A surface of strands and loops, where aliphatic side chains and prolines lie among polar and acidic groups, poses a double problem: a binder must cover the greasy parts without stranding polar atoms that would otherwise bond to water. Here that surface belonged to a type 1 fimbrial protein from Enterobacteriaceae, and the binder was a nanobody. All structures and outcomes were computed predictions, and none was confirmed by experiment.

Target sequence: MEMKHLNSLLGIALIGSASLANASVTEVNAGTINFNGKVVSPPCVVAQSDNSKNVTLNDVAKNQFYGSGASIASVGQVGSQPAEFTIHLEQCDTSQAQDVTFKFKGETDTSNSEVLKNIAASDAATGVGVALFENDGTTPVKINESTTTPLIIPVGAATGEQTFKADYIATESTVSIGDVLATATFDVTFN

Starting nanobody: QVQLQESGGGLVQPGGSLRLSCAASGFTFSDAQMNWVRQAPGEGREWVSSINGAGGFKYYADSVKGRFTIARDNVKNTLYLLMDSLKSDDTAVYYCARKEDDNEDYANAKYSWGQGTQVTVSS

In silico complex, binder last:
Amino acid sequence: MEMKHLNSLLGIALIGSASLANASVTEVNAGTINFNGKVVSPPCVVAQSDNSKNVTLNDVAKNQFYGSGASIASVGQVGSQPAEFTIHLEQCDTSQAQDVTFKFKGETDTSNSEVLKNIAASDAATGVGVALFENDGTTPVKINESTTTPLIIPVGAATGEQTFKADYIATESTVSIGDVLATATFDVTFN
Amino acid sequence: QVQLQESGGGLVQPGGSLRLSCAASGFTFSDAQMNWVRQAPGEGREWVSSINGAGGFKYYADSVKGRFTIARDNVKNTLYLLMDSLKSDDTAVYYCARKEDDNEDYANAKYSWGQGTQVTVSS
């Protein structure tokens, strides 16, 4: 800022002194930040049929979560009503192998952060969530975490697919009857 | 030691369907990645599809995607190829194959082969 002191006729120079010299600004040029990135096409495309999947779980009896004669549910007990769902990758670059992991994202159960919360609007079951598993039905797929067993799509494959299972799981020592609804989105990572 | 025996081939019209089977013995089937490979008359071998030991990972060549389905039954030690919407270009001998190496290029990998089953698609 330049001080614009035109000679004051009556010694008004005092005003010029108030706006004194441009305030000295100390600039510290401390370095350079480099932003590196790339715009790419993905190695495969998720099939259109997987954009909005509906997976129906068979009904589960409340007593499935209780031992014989038990008055409390066994926390971690699965519903034994596994439903399969499959994610399909297509239009894969056949010149390279692909190492693919998934991340299923959603609201998690307040007592078990690894499983999906029951978000049914009315008449909701309590003490139960929806757990995801690999195709073996026993290896957990933790919500909001990358899958541990990658889908390895070989050179020459134009498509690949991975099958998962969903099931009920007791998350508290008391399970009530009612509706179950859970929702997840998913991300695909190519390594 | 490894024994693979294919069956279920035959003559079918275009648009038809076939189910190939492969009986496996001489190895732990449920631990093995299994494959279908085909060879058309006068052509080299073409990898078609693969399935991992547990059956949760399946892979297909572009030429068969959406039409063929690979499956396995680890209780019966049997590999399957369900072929739908068959075309004349699918005419080939189909081999059940166990991968013998760690090559991620399945078209160029080493395999133990069955005897093959003939599939003929003609109008």
């Amino acid at each position: 800022m330049e001080m614009k002191h035109l000679n004051s006729l009556l010694g008004i120079a005092l005003i010029g002194s108030a706006s004194l010299a441009n305030a000295s600004v100390t600039e510290v040029n401390a370095g350079t930040i480099n932003f590196n990135g790339k715009v790419v096409s993905p190695p495969c495309v998720v099939a259109q049929s997987d954009n909005s999947k509906n997976v129906t779980l068979n009904d589960v009896a409340k007593n499935q979560f209780y031992g014989s004669g038990a008055s409390i549910a066994s926390v971690g007990q699965v519903g034994s009503q596994p439903a399969e769902f499959t994610i399909h990758l297509e239009q894969c670059d056949t010149s390279q192998a692909q190492d693919v992991t998934f991340k299923f994202k959603g609201e998690t159960d307040t007592s078990n952060s690894e499983v999906l919360k029951n978000i049914a609007a009315s008449d909701a079951a309590t003490g139960v969530g929806v757990a995801l598993f690999e195709n073996d039905g026993t290896t957990p797929v933790k919500i909001n975490e990358s899958t541990t067993t990658p889908l390895i799509i070989p050179v020459g494959a134009a498509t690949g697919e991975q099958t998962f299972k969903a099931d009920y799981i007791a998350t508290e020592s008391t399970v009530s009857i009612g509706d179950v609804l859970a929702t997840a989105t998913f991300d695909v990572t190519f390594n | 030691q490894v024994q693979l025996q294919e069956s279920g081939g035959g003559l079918v019209q275009p648009g038809g369907s076939l189910r190939l089977s492969c009986a496996a013995s001489g190895f732990t089937f449920s631990d093995a990645q299994m494959n279908w490979v085909r060879q058309a008359p006068g052509e080299g071998r073409e990898w078609v599809s693969s399935i991992n030991g547990a059956g949760g990972f399946k892979y297909y060549a572009d030429s068969v995607k959406g039409r063929f389905t690979i499956a396995r039954d680890n209780v019966k030690n049997t590999l399957y190829l369900l072929m739908d919407s068959l075309k004349s270009d699918d005419t080939a001998v189909y081999y059940c194959a166990r991968k013998e190496d760690d090559n991620e290029d399945y078209a160029n990998a080493k395999y133990s082969w069955g005897q093959g089953t003939q599939v003929t698609v003609s109008s």

Residues were numbered sequentially along each chain, without an antibody numbering scheme. Each variant was made from the template, meaning the best design up to that point.

## Variant 1: Gly56

Glycine 56, in the nanobody's CDR2, was changed to proline. The starting design had no reliable placement on the target, so the glycine's contacts were unknown. The mutation was predicted to diminish binding, and the placement stayed uncertain.

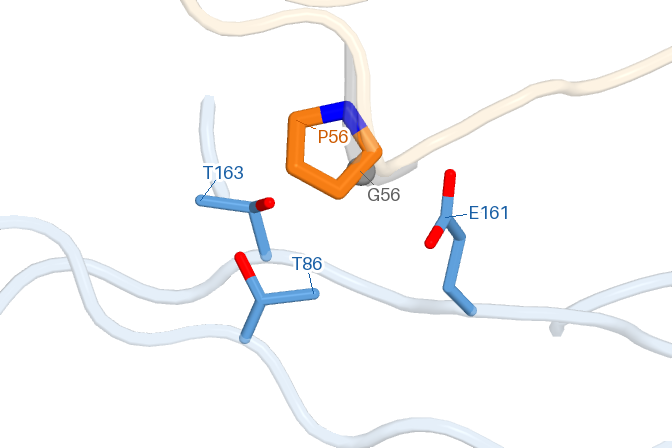
Glycine 56 (gray) to proline (orange), with target Thr86, Glu161 and Thr163 (blue) and the old binder overlaid on the new pose. Each close-up shows one of several predicted models, with close polar atoms joined by dashes; the description keeps to bonds found in a majority of the models.

## Variant 2: Gly56

The next mutation was glycine 56 to tyrosine. By the model, this variant was less likely to bind. With neither complex well defined, contacts offered no explanation.

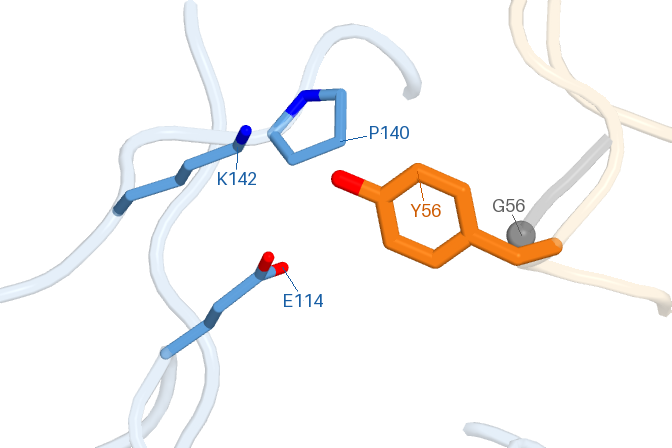
Glycine 56 to tyrosine, with target Glu114, Pro140 and Lys142 and the old binder overlaid on the new pose.

## Variant 3: Glu104

In CDR3, glutamate 104, whose contacts were also unknown, was changed to leucine. This was predicted to boost binding greatly, and the variant became the template. A defined complex appeared, with Leu104 resting against target Ala97 and Ile152 and sharing a backbone hydrogen bond with target Val155. That nonpolar patch probably suited leucine better than a carboxylate, which is costly to strip of water.

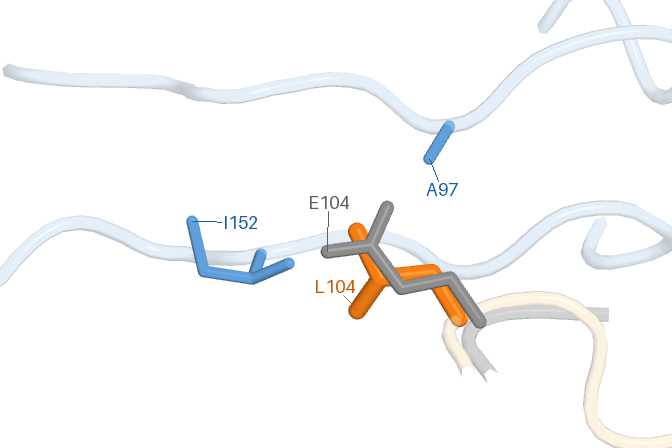
Glutamate 104 to leucine, with target Ala97 and Ile152.

## Variant 4: Tyr106

Tyrosine 106, a CDR3 residue lying against target Pro154, was changed to phenylalanine. The model made binding far less likely and could no longer place the nanobody reliably. The missing hydroxyl apparently mattered, although the tyrosine's contacts did not show why.

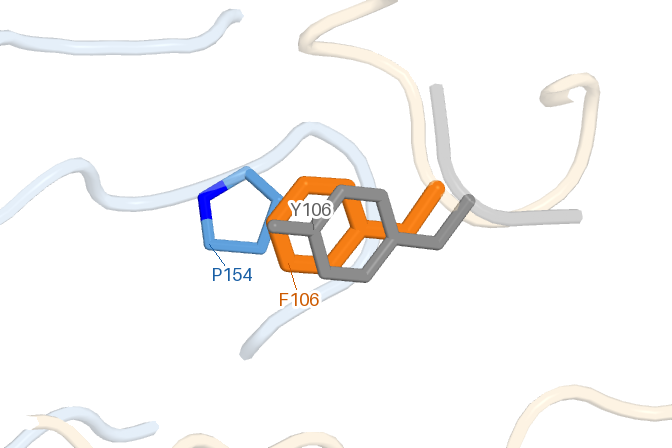
Tyrosine 106 to phenylalanine, with target Pro154.

## Variant 5: Phe57

Phenylalanine 57 to leucine altered a CDR2 residue that touched target Thr149, Pro150, Leu151 and Gln162. Predicted binding was essentially unchanged, and the template kept Phe57. Leucine reached only Leu151 and Gln162, suggesting that the ring's additional contacts contributed little.

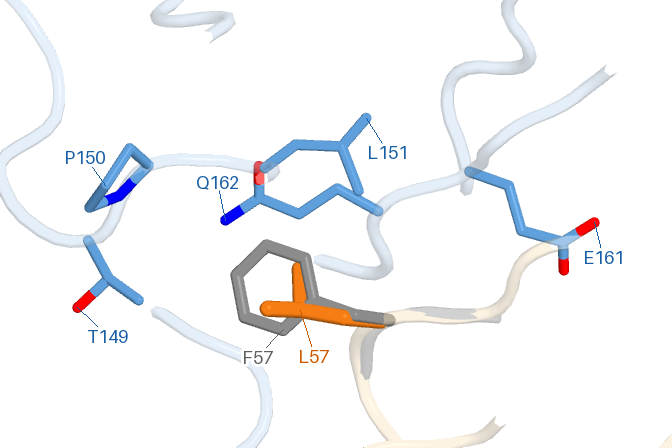
Phenylalanine 57 to leucine, with target Thr149, Pro150, Leu151 and Gln162.

## Variant 6: Leu104

Leucine 104, seated on target Ala97 and Ile152, was changed to threonine. Binding was predicted to diminish sharply, and the complex lost its definition. Shorter and partly polar, threonine probably covered that patch poorly.

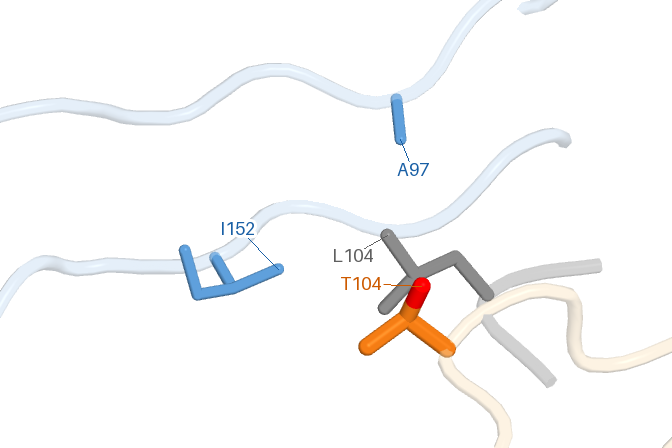
Leucine 104 to threonine, overlaid on the template's pose, with target Ala97 and Ile152.

## Variant 7: Gly55

Glycine 55 to aspartate added a charge where CDR2 just grazed target Asn135. The variant was much less likely to bind, by the model, and had no dependable pose. Aspartate may have crowded the site or disfavored a backbone shape that glycine allowed.

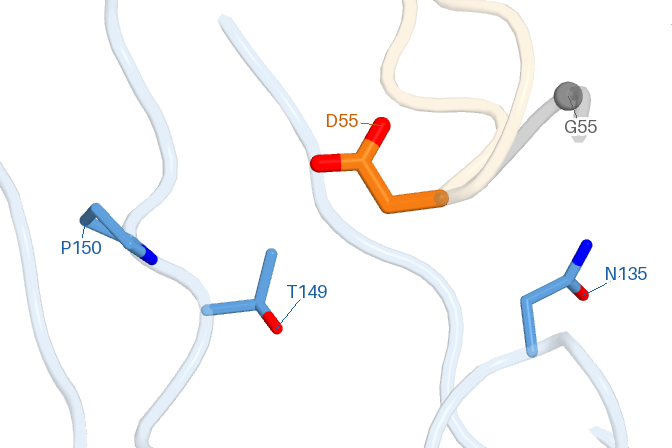
Glycine 55 to aspartate, overlaid on the template's pose, with target Asn135, Thr149 and Pro150.

## Variant 8: Ala54

Alanine 54 in CDR2, which made a backbone hydrogen bond to target Asn135, was changed to leucine. Predicted binding held steady, so Ala54 stayed. The bond persisted, and the extra hydrocarbon found no new partner.

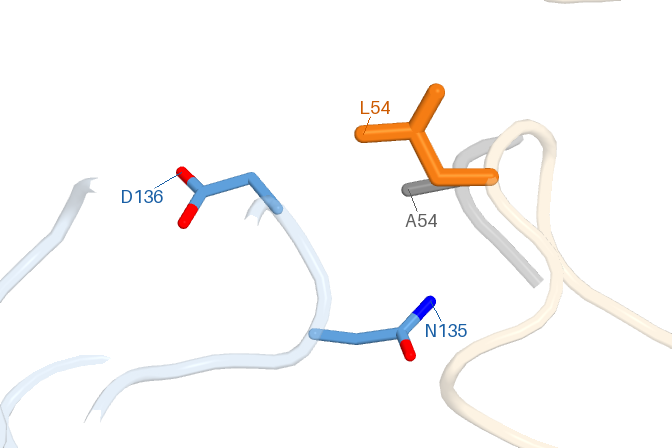
Alanine 54 to leucine, with target Asn135 and Asp136.

## Variant 9: Phe57

Phenylalanine 57 to glutamine replaced the ring lying on target Thr149, Pro150, Leu151 and Gln162. The model predicted a large boost to binding, and Gln57 joined Leu104 in the template. Glutamine still touched Leu151 and Gln162, and added hydrogen bonds to Gln162 and the Pro150 backbone. Its amide probably satisfied polar groups that neither phenylalanine nor leucine could.

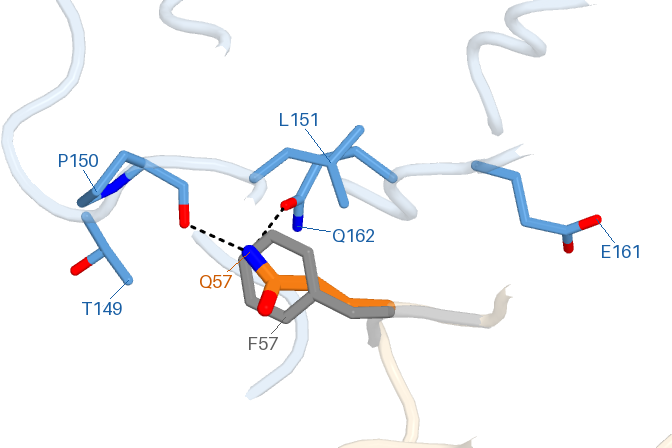
Phenylalanine 57 to glutamine, with target Thr149, Pro150, Leu151 and Gln162.

## Variant 10: Tyr106

Tyrosine 106 to tryptophan enlarged the ring facing target Pro154. Predicted binding diminished greatly. Tryptophan still met Pro154, but the nanobody's framework residue Trp47 no longer did, so the indole may have disturbed the fit around the proline.

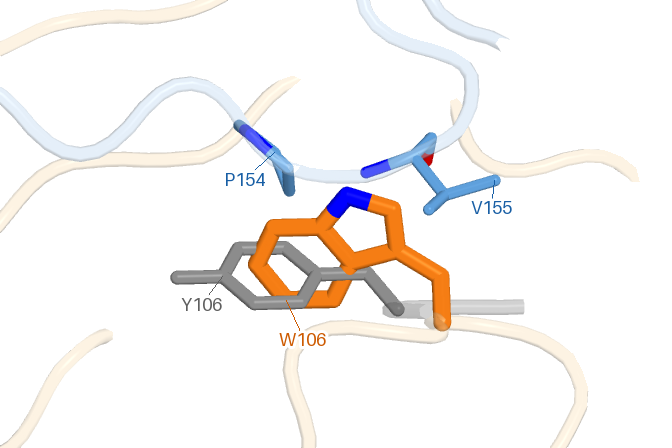
Tyrosine 106 to tryptophan, with target Pro154 and Val155.

## Variant 11: Tyr106

Tyrosine 106 to isoleucine exchanged the same ring on target Pro154 for a branched chain. By the model, binding became less likely. Isoleucine touched target Pro154 and Gly156, while nanobody Tyr59 gained contact with target Gly160 and nanobody Tyr60 a backbone hydrogen bond to target Thr159. These gains apparently did not offset losing the tyrosine and, again, the contact of nanobody Trp47 with Pro154.

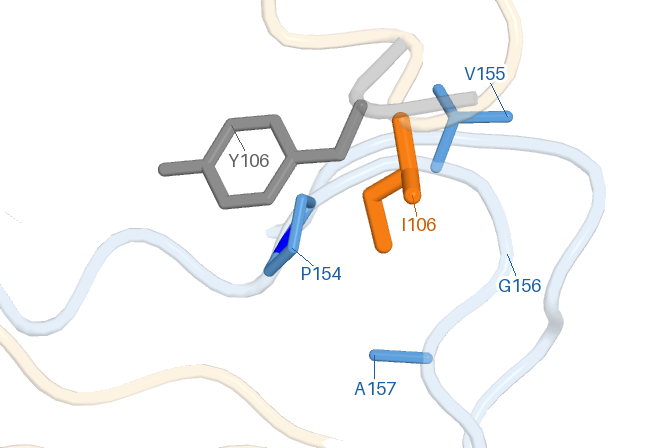
Tyrosine 106 to isoleucine, with target Pro154 through Ala157.

## Variant 12: Lys58

Lysine 58 in CDR2, which lay against target Glu161 and paired with its backbone, was changed to glutamate. This was predicted to diminish binding severely. Both contacts survived, but two negative charges now sat close together, making repulsion the likely cause. A new backbone hydrogen bond from nanobody Gly55 to target Asn135 did not compensate.

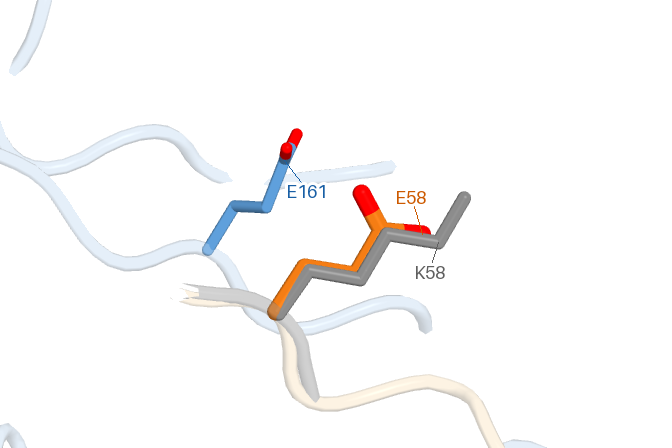
Lysine 58 to glutamate, with target Glu161.

## Variant 13: Gln57

Glutamine 57, hydrogen bonded to target Pro150 and Gln162, was changed to tyrosine. The model judged the variant far less likely to bind. Tyrosine kept the Gln162 bond and the packing against target Leu151 and Gln162, but lost the bond to the Pro150 backbone. Nanobody Tyr59 gained contact with target Gly160, while nanobody Trp47 parted from target Pro154. The bulky ring may have shifted the wider interface.

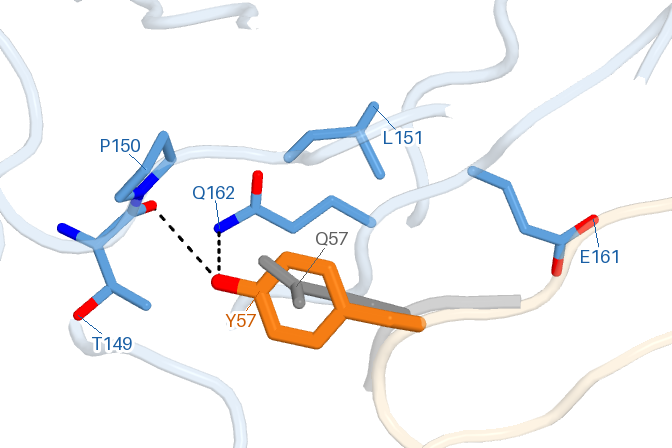
Glutamine 57 to tyrosine, with target Pro150, Leu151 and Gln162.

## Variant 14: Ala54

Alanine 54 to asparagine placed an amide on the residue whose backbone bonded to target Asn135. The mutation was predicted to boost binding and was carried into the template. Asn54 made the same bond and nothing more, so contacts did not explain the gain. A small polar group may suit these polar surroundings better than alanine or leucine.

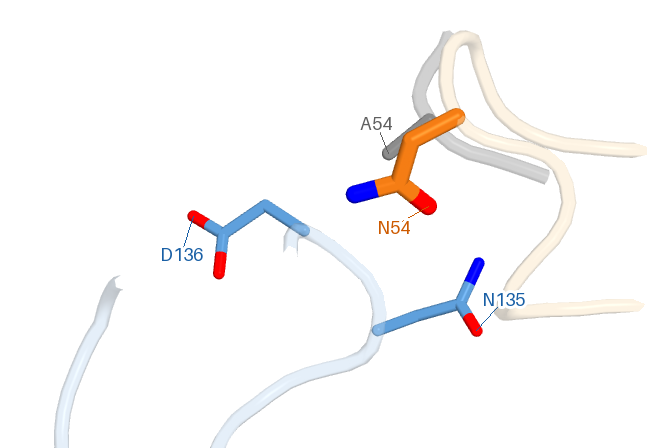
Alanine 54 to asparagine, with target Asn135 and Asp136.

## Variant 15: Gly56

Glycine 56, now paired backbone to backbone with target Thr163, was changed to methionine. Modelled binding diminished. Methionine kept that bond and touched target Asn135 and Thr163, but nanobody Asn54 lost its bond to Asn135. Together with proline and tyrosine, this suggested that the loop favored glycine's small size or flexibility.

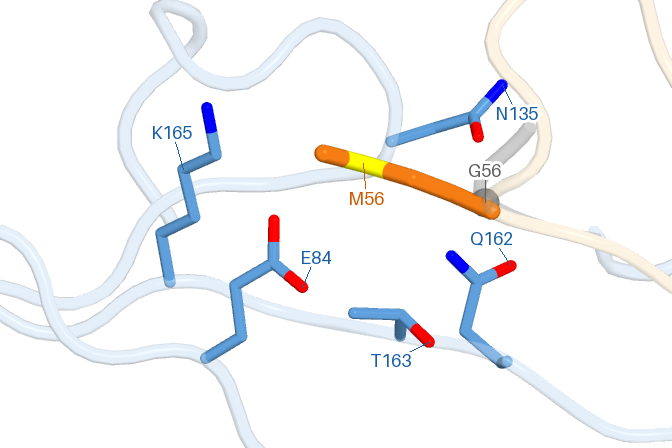
Glycine 56 to methionine, with target Asn135, Gln162 and Thr163.

## Variant 16: Gln57

Glutamine 57 to tryptophan replaced the amide bonded to target Pro150 and Gln162. Binding was much less likely, by the model, and no reliable complex emerged. The rigid indole probably could not reproduce glutamine's hydrogen bonding in that space.

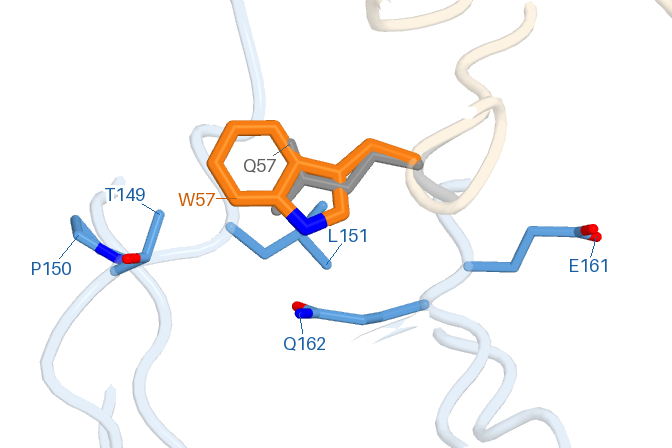
Glutamine 57 to tryptophan, with target Pro150, Leu151 and Gln162.

## What the predictions favored

Variant 14, carrying Asn54, Gln57 and Leu104, was the best overall. Its interface was modelled with confidence, and it was predicted to be far more likely to bind than the start.

Its sequence: QVQLQESGGGLVQPGGSLRLSCAASGFTFSDAQMNWVRQAPGEGREWVSSINGNGGQKYYADSVKGRFTIARDNVKNTLYLLMDSLKSDDTAVYYCARKEDDNLDYANAKYSWGQGTQVTVSS

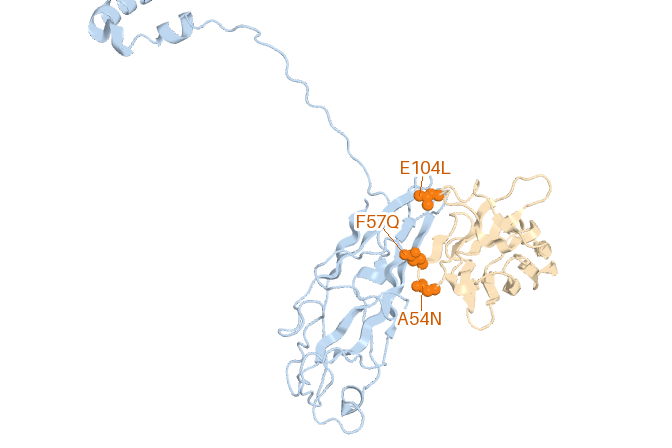
The final complex, with the target pale blue, the nanobody pale orange and the side chains that differ from the start as orange spheres.

Backbone hydrogen bonds ran through this interface, joining nanobody Gly56 to target Thr163, Lys58 to target Glu161, and Tyr60 to target Ala158 and Thr159. Nanobody Tyr59 lay along target Leu151 through Pro154, while nanobody Trp47, Asp62, Lys65 and Asp105 met the target loop from Pro154 to Thr159. Of these nanobody residues, only Gly56 and Lys58 were varied.

The predictions favored a binder with a nonpolar leucine at 104 for target Ala97 and Ile152, a slender hydrogen-bonding glutamine at 57, and tyrosine at 106 against target Pro154. They also favored a small amide at 54, glycines at 55 and 56, and lysine at 58 beside target Glu161. They disfavored acids at 55 or 58, polar residues at 104, aromatic rings at 57, and every replacement tried at 56 or 106, even those that added contacts.